A lysine stands out on the target's long first helix, a positive charge set among leucines and isoleucines. The target is an archaeal N-acetylmuramoyl-L-alanine amidase domain-containing protein, and the binder is a 94-residue, four-helix minibinder lying along that helix. Every structure and binding effect here is a model's informed guess, and none is measured.

Target sequence: MAKNILENLIEKLEKAKLQLLILQLQLRVIFLQQKLTIPNLPMPKILVIHHGGGSWGFDQVNNHHRNKWGFKSSLGFYLGYQKWIEYTGQLYIARRDNEEGAHLAVEGKPHWWNRNSVGLCLQGNLEIKKPTEWQLMTLKDELDSYVARGFEIEYHGNIEPTACPGKYLVEWLKQNKYIK

Starting binder, the first running best: RSRSADDAERLDRILEDGDSEGALEFLEERLARDMEAMGVSPEQQRAYLRRFRRTASAVIEAFVAAYAKVQRNPGDPENYQALLALLRRAARRQ

The predicted pose of the binder on its target:
Amino acid sequence: MAKNILENLIEKLEKAKLQLLILQLQLRVIFLQQKLTIPNLPMPKILVIHHGGGSWGFDQVNNHHRNKWGFKSSLGFYLGYQKWIEYTGQLYIARRDNEEGAHLAVEGKPHWWNRNSVGLCLQGNLEIKKPTEWQLMTLKDELDSYVARGFEIEYHGNIEPTACPGKYLVEWLKQNKYIK
Amino acid sequence: RSRSADDAERLDRILEDGDSEGALEFLEERLARDMEAMGVSPEQQRAYLRRFRRTASAVIEAFVAAYAKVQRNPGDPENYQALLALLRRAARRQ
């Protein structure tokens, strides 16, 4: 049918016009990113706890953030959090503590939180499953270190309307008196 | 002679000015140009342009606004992330 063929062609043209705009913007973003310096910020005094929200480990989330946003850190990673704790308790450092992160998008304050907090994320959907014993051992060491340095401990769901970092992790943080 | 060079300069100025309506009109002009070359009737062209405006105006406005935020503070990864997220969502719908 000629009507069906015409409709398909027009849809492709409509998409091509949007793709023209998308491509132009992508090229300009790449150009601007190449000019960026990654400054040393004043050391933050807030640590924000997150969970991954799924089963993906460090490499999968790092590649996902690479493909989705492409914000390379001074340490050569793309993960938006400064630190990551795998199911095994293995700690990864993806950004410096005094480097701008990409782990919060708070309405009205998006730049402030990423510049003034450290993001620490645990692998898992911790709304559904408890953190592993190994994760909690590593987390406790990190939390105690940050508290000794004068950091306040926060969690993502207390800052934005989200289930992150999951009810089991929030419960553990309260039980261990890191948050109220 | 160089209509496509003039068009490219126009789009750059539109984006630098944060002109969402101008960006939409620019893309409508190019869509109309293509439909005319295909021999689409004027009545159908008007209908397709109305559909394009209805379906694309909000996303074009979001792109232009997000890019304007990137321009105002190019050192802010939040603005880059927001723009890139919009661009990736739109690309997946293609």

All mutations are in the binder, and each design is built on the running best and compared with it.

## Design 1: Leu27

Threonine goes in place of Leu27, which rests against target Lys17 and Leu21 from the second helix. In this variant, the predicted interaction is weakened. Thr27 reaches only Lys17, the binder shifts, and its Leu15 also leaves target Leu21. A short, polar side chain probably covers that leucine poorly. The start remains the running best.

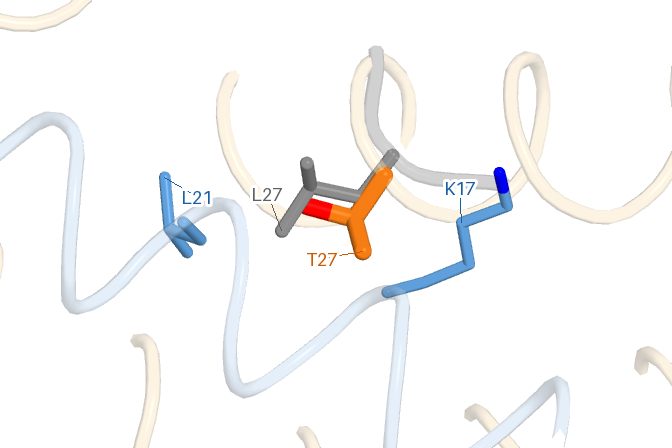
Threonine in place of Leu27 by target Lys17 and Leu21, with the old binder overlaid on the new pose (old side chain gray, new orange, target blue). Throughout, dashed lines are the polar contacts of just the one model drawn; some don't hold up in repeat predictions, and the text doesn't count them.

## Design 2: Ala91

Arginine goes in place of Ala91, a fourth-helix residue that just grazes target Ile22. Given this mutation, the model expects essentially unaltered binding. Arg91 only brushes target Gln26 and Gln90, so its length and charge seem to find little use. It is not kept.

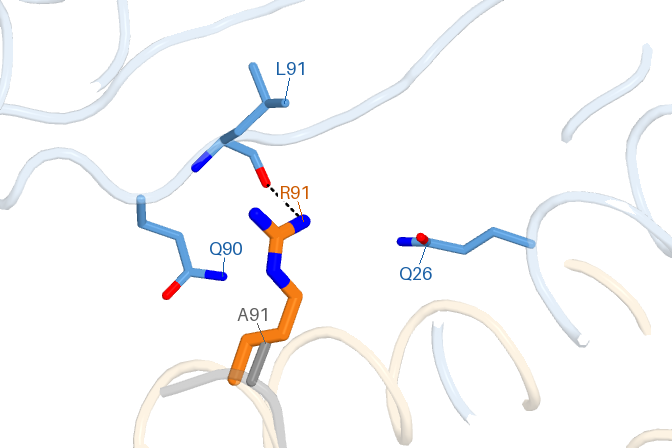
Arginine in place of Ala91 near target Gln26, Gln90 and Leu91.

## Design 3: Phe52 and Phe63

Leucines go in place of Phe52 and Phe63 on the third helix. The first lies against target Glu14 and Lys17, the second against Leu21, Ile22 and Leu25. The variant is predicted to bind worse. Leu52 hardly reaches Glu14, and Leu63 retains only Leu25. Leucine likely covers less surface than the rings do, though the cost cannot be assigned to either position. Both phenylalanines stay.

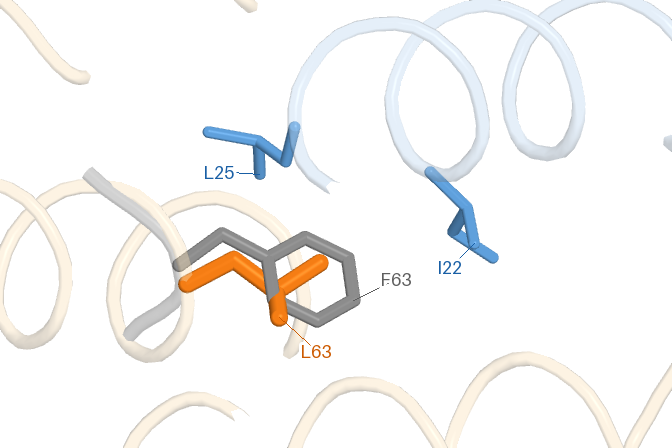
Leucine in place of Phe63 beside target Ile22 and Leu25.

## Design 4: Arg51 and Glu78

Tyrosine goes in place of Arg51, which forms salt bridges with target Glu7 and Glu14, and methionine in place of Glu78, which touches target His111. The bottom line is far poorer predicted binding. The model cannot place the binder reliably. Removing a positive charge between glutamates is a plausible cause, but Met78 may contribute. Neither is kept.

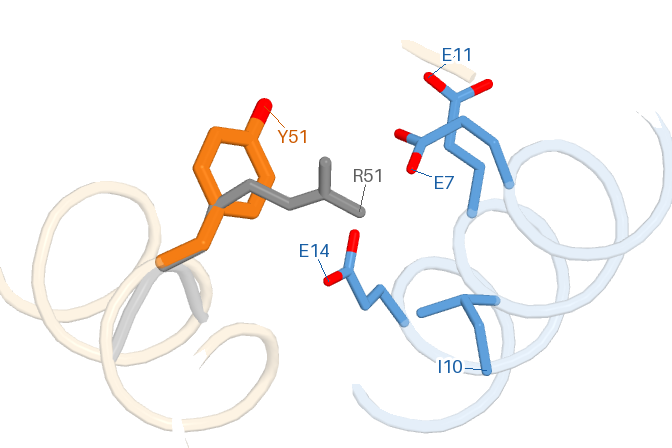
Tyrosine in place of Arg51, overlaid on the earlier pose near target Glu7, Ile10 and Glu14.

## Design 5: Glu16 and Tyr48

Aspartate goes in place of Glu16, a salt-bridge partner of target Arg28, and phenylalanine in place of Tyr48, which hydrogen-bonds to target Glu7 and leans on Ile10. The modelled interaction is greatly weakened, and no dependable arrangement emerges. Aspartate shortens the acid's reach and phenylalanine lacks the hydroxyl, so either could be responsible. The pair is dropped.

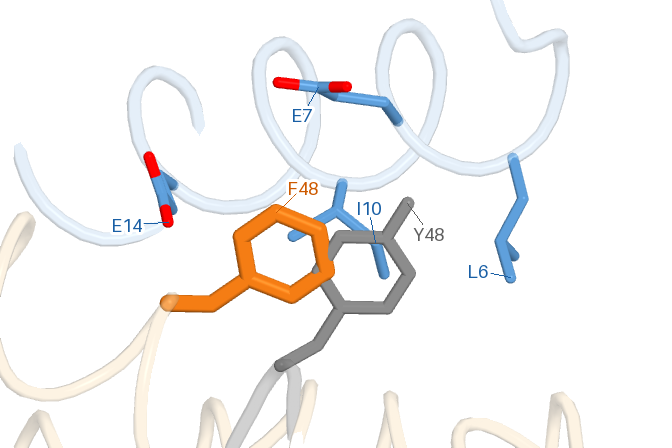
Phenylalanine in place of Tyr48 near target Leu6, Glu7 and Ile10.

## Design 6: Leu11 and Gln94

Alanine goes in place of Leu11, which meets target Gln24, and aspartate in place of the terminal Gln94, which meets target Gln19. Given these mutations, the model expects sharply diminished binding. The complex is too uncertain to read. Alanine removes nonpolar bulk from the first helix and aspartate adds charge at the chain's end, but their effects cannot be separated. Neither is carried forward.

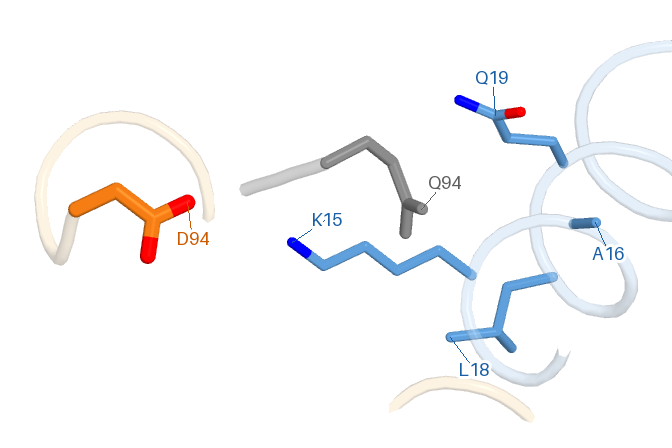
Aspartate in place of Gln94, overlaid on the earlier pose near target Lys15, Leu18 and Gln19.

## Design 7: Leu87

Methionine goes in place of Leu87, which sits against target Ile22 and Leu25 from the fourth helix. The variant is predicted to bind far worse, with no trustworthy placement. Methionine is also nonpolar, though longer and more flexible. It may fit poorly in this particular arrangement, but the contacts do not explain so large a loss. Leu87 stays.

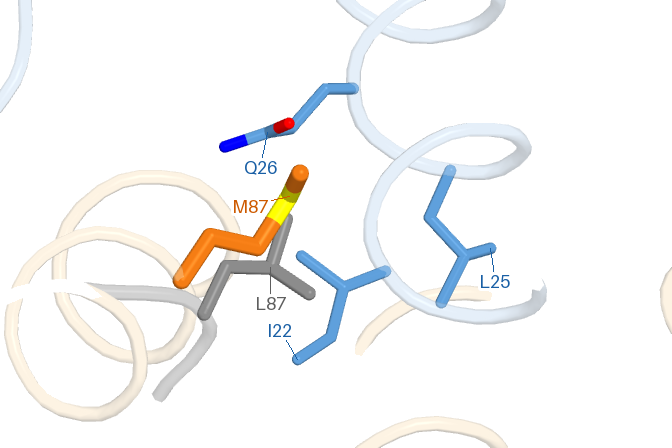
Methionine in place of Leu87, overlaid on the earlier pose by target Ile22, Leu25 and Gln26.

## Design 8: Tyr48

Phenylalanine goes in place of Tyr48, this time alone, at the contact with target Glu7 and Ile10. The result is much poorer predicted binding, and the binder's position is again unresolved. Only the hydroxyl is missing, which suggests that its hydrogen bond to Glu7 helps anchor this end. This mutation could by itself account for design 5. Tyr48 stays.

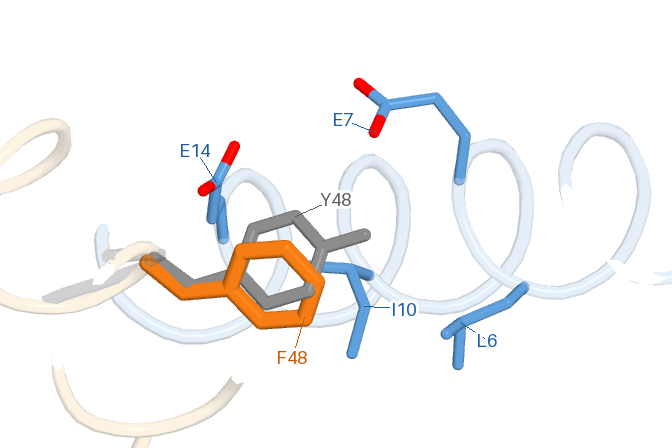
Phenylalanine in place of Tyr48, overlaid on the earlier pose by target Glu7 and Ile10.

## Design 9: Ala8 and Leu83

Isoleucine goes in place of Ala8, which has no steady target contact, and phenylalanine in place of Leu83, which touches target Val29. In this variant, the predicted interaction is strengthened. Ile8 makes no lasting contact either, while Phe83 spreads across target Leu25, Gln26 and Val29. The binder shifts, bringing its Val59 to target Leu18 and its Tyr67 to Val29, while its Leu87 leaves Leu25.

The broader ring plausibly fills this largely nonpolar patch better, although an indirect effect of Ile8 cannot be excluded. Both mutations enter the running best.

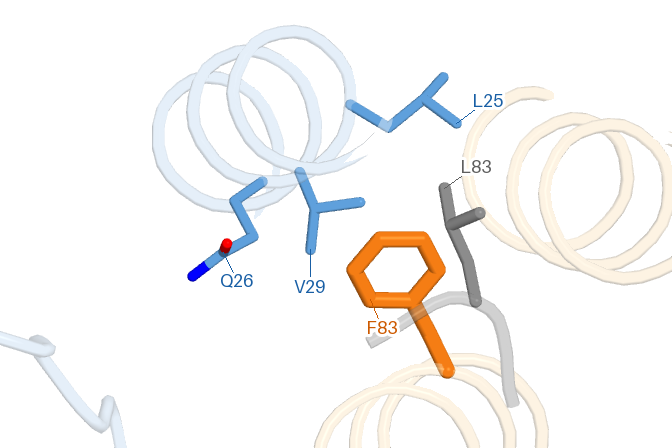
Phenylalanine in place of Leu83 against target Leu25, Gln26 and Val29.

## Design 10: Leu15 and Leu87

Isoleucine goes in place of Leu15, which contacts target Leu21, Leu25 and Arg28, and methionine in place of Leu87, now beside target Gln26. Given this pair, the model expects about the same binding. Ile15 keeps the leucines and trades Arg28 for Gln24, while Met87 adds Ile22. Gains and losses elsewhere appear to balance. Methionine is tolerated here, unlike in design 7, perhaps because its surroundings have shifted or Ile15 compensates. The running best is unchanged.

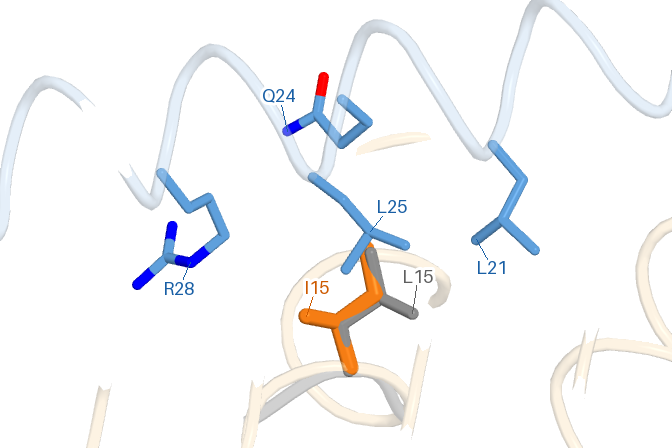
Isoleucine in place of Leu15 among target Leu21, Gln24, Leu25 and Arg28.

## Design 11: Pro74 and Tyr80

Isoleucine goes in place of Pro74, a loop residue that touches target Leu36 and hydrogen-bonds through its backbone to Gln33. Leucine goes in place of Tyr80, which contacts target Val29, Gln33, Phe77 and Ile93 and hydrogen-bonds to the Ile93 backbone.

The variant is predicted to bind far worse, and the model settles on no clear complex. Leucine cannot supply tyrosine's reach or hydrogen bond, and losing proline may loosen the loop. Either could matter, and both mutations are dropped.

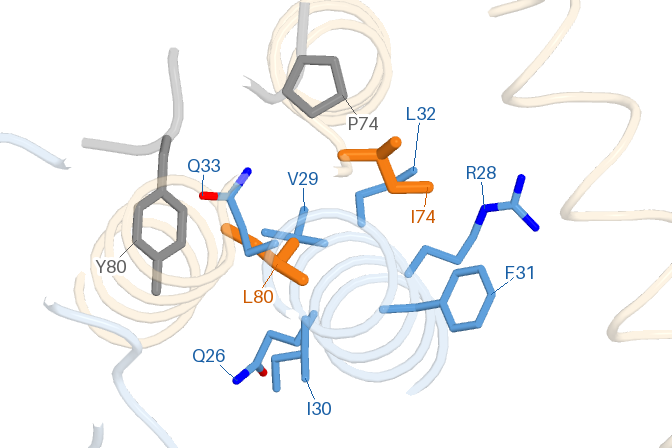
Leucine in place of Tyr80 and isoleucine in place of Pro74, overlaid on the earlier pose near target Val29, Leu32 and Gln33.

## Design 12: Leu84

Isoleucine goes in place of Leu84, which lies against target Phe77 and Tyr92, away from the long helix. The bottom line is greatly improved predicted binding. Ile84 touches the same rings, so its own contacts do not explain the gain. Elsewhere, binder Tyr80 picks up target Leu75, and binder Leu31 and Phe52 regain Glu14 and Lys17, respectively. Branching nearer the backbone may seat the fourth helix a little better. This becomes the running best.

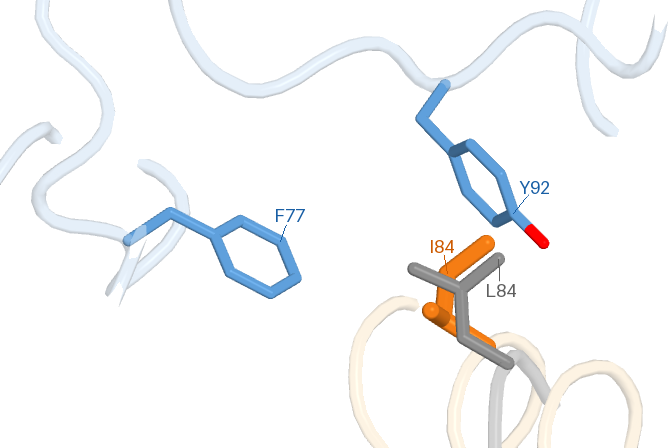
Isoleucine in place of Leu84 against target Phe77 and Tyr92.

## Design 13: Met35

Glycine goes in place of Met35, which covers target Ile10 from the second helix. The modelled interaction is severely weakened, leaving no credible binding position. Glycine removes the nonpolar side chain and also tends to destabilize helices, so both the contact and its support may suffer. Met35 stays.

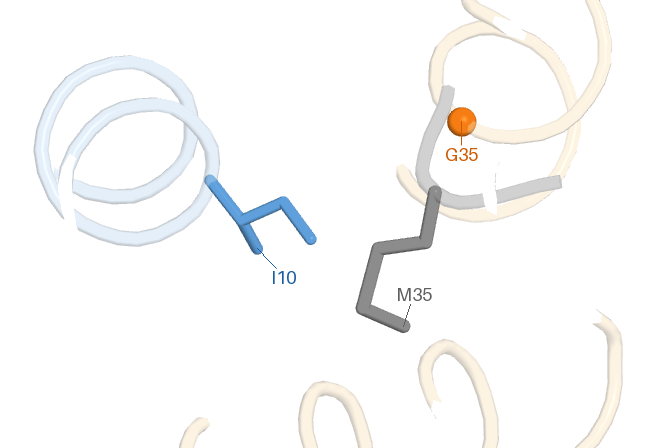
Glycine in place of Met35 beside target Ile10.

## Design 14: Leu15 and Pro77

Phenylalanine goes in place of Leu15, now against target Leu21, Gln24 and Leu25, and glutamate in place of Pro77, which rests on target Leu75. Given these mutations, the model expects greatly diminished binding. Phe15 keeps those partners and adds Arg28, but Glu77 has no steady contact, and the contacts gained in design 12 disappear. A charge may suit Leu75 poorly, or the larger ring may nudge the binder out of position. Neither is kept.

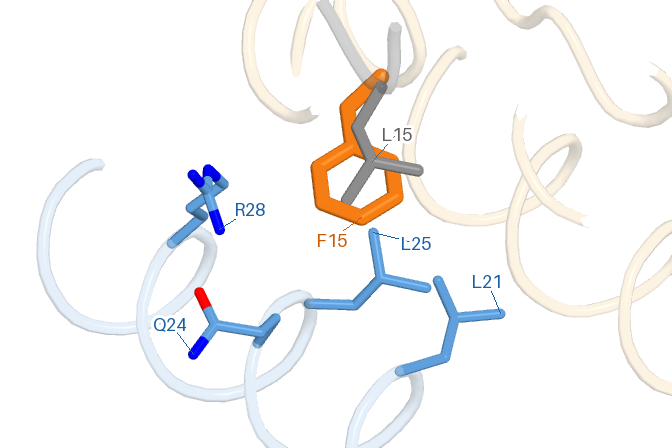
Phenylalanine in place of Leu15 among target Leu21, Gln24, Leu25 and Arg28.

## Design 15: Leu31 and Phe52

Glutamate goes in place of Leu31, which touches target Leu13 and Glu14, and tyrosine in place of Phe52, which touches Glu14 and Lys17. The variant is predicted to bind much worse, and its placement is unreliable. An acid beside Glu14 could be repelled, and the added hydroxyl could be awkward to bury. With the cause unresolved, both are set aside.

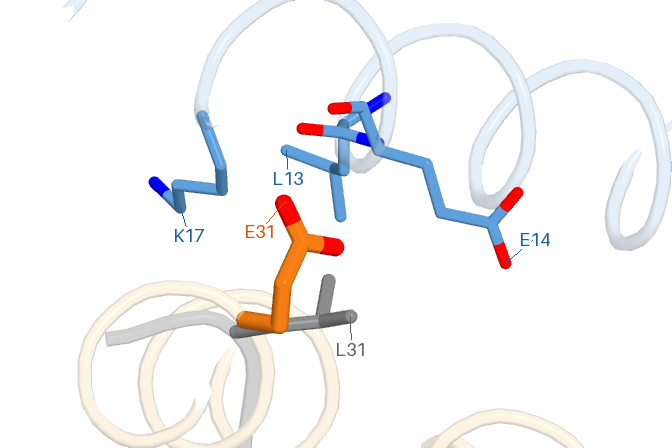
Glutamate in place of Leu31, overlaid on the earlier pose by target Leu13, Glu14 and Lys17.

## Design 16: Met38

Leucine goes in place of Met38, which spans target Leu9 and Ile10. The result is far poorer predicted binding. Leu38 keeps Leu9 but loses Ile10. Farther away, binder Gln81 loses its hydrogen bond to the target's Leu75 backbone, while binder Gln71 and Arg88 gain contacts. Methionine's longer, unbranched chain probably reaches where leucine cannot. Met38 stays.

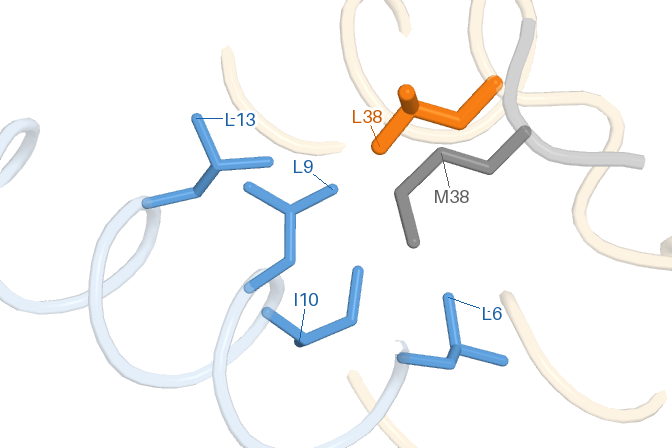
Leucine in place of Met38 near target Leu9, Ile10 and Leu13.

## Design 17: Tyr48 and Phe83

Leucine goes in place of Tyr48, the partner of target Glu7 and Ile10, and tryptophan in place of Phe83, which covers target Leu25, Gln26 and Val29. The predicted interaction is greatly weakened, with no well-defined complex. Like phenylalanine earlier, Leu48 cannot hydrogen-bond to Glu7. That may be enough, so the effect of tryptophan's bulk remains unknown. Neither is kept.

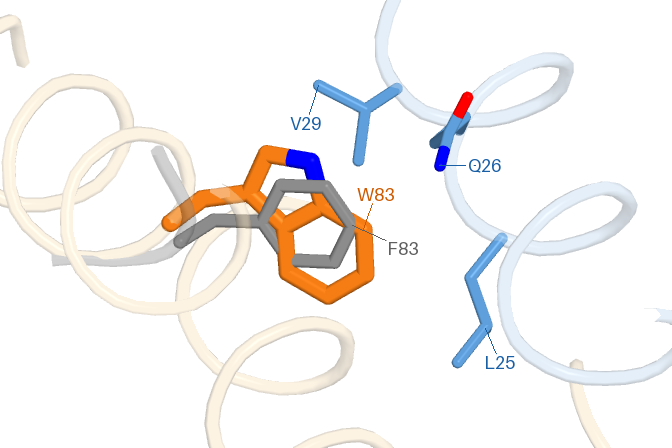
Tryptophan in place of Phe83, overlaid on the earlier pose by target Leu25, Gln26 and Val29.

## The overall best

Design 12 is the best overall, carrying Ile8, Phe83 and Ile84. Its interface is modelled with confidence, and it is predicted to bind far better than the start.

Final binder: RSRSADDIERLDRILEDGDSEGALEFLEERLARDMEAMGVSPEQQRAYLRRFRRTASAVIEAFVAAYAKVQRNPGDPENYQAFIALLRRAARRQ

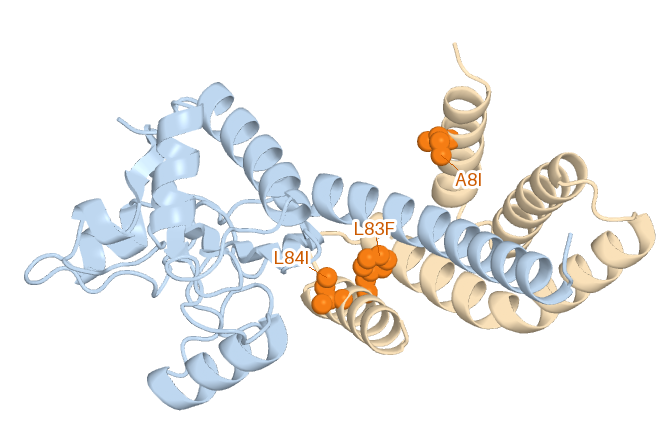
The final complex, with the target pale blue, the binder pale orange and the side chains that differ from the start as orange spheres.

## What the target wants

The predictions favor continuous nonpolar cover along the target's first helix, supported by polar partners. Near its beginning, binder Met35 and Met38 cover target Ile10, and Tyr48 offers a hydroxyl to Glu7. Binder Arg51 pairs with target Glu7 and Glu14, and Asp34 with Lys17. Farther along, binder Leu27 covers target Leu21, while Phe63, Tyr67 and Phe83 put rings around Leu25.

Beyond that helix, the predictions favor isoleucine at binder position 84, against target Phe77 and Tyr92. Binder Tyr80 and Gln81 hydrogen-bond to the target's backbone nearby, and Arg88 pairs with target Asp59 and Glu86.

The clearest things to avoid are removing the Tyr48 hydroxyl and shortening Leu27, Met35 or Met38. Paired mutations suggest, less firmly, keeping the charge of Arg51, the rings of Phe52, Phe63 and Tyr80, and nonpolar residues at binder positions 31 and 77. Even conservative swaps can change predicted binding greatly, so shape needs checking in each new setting.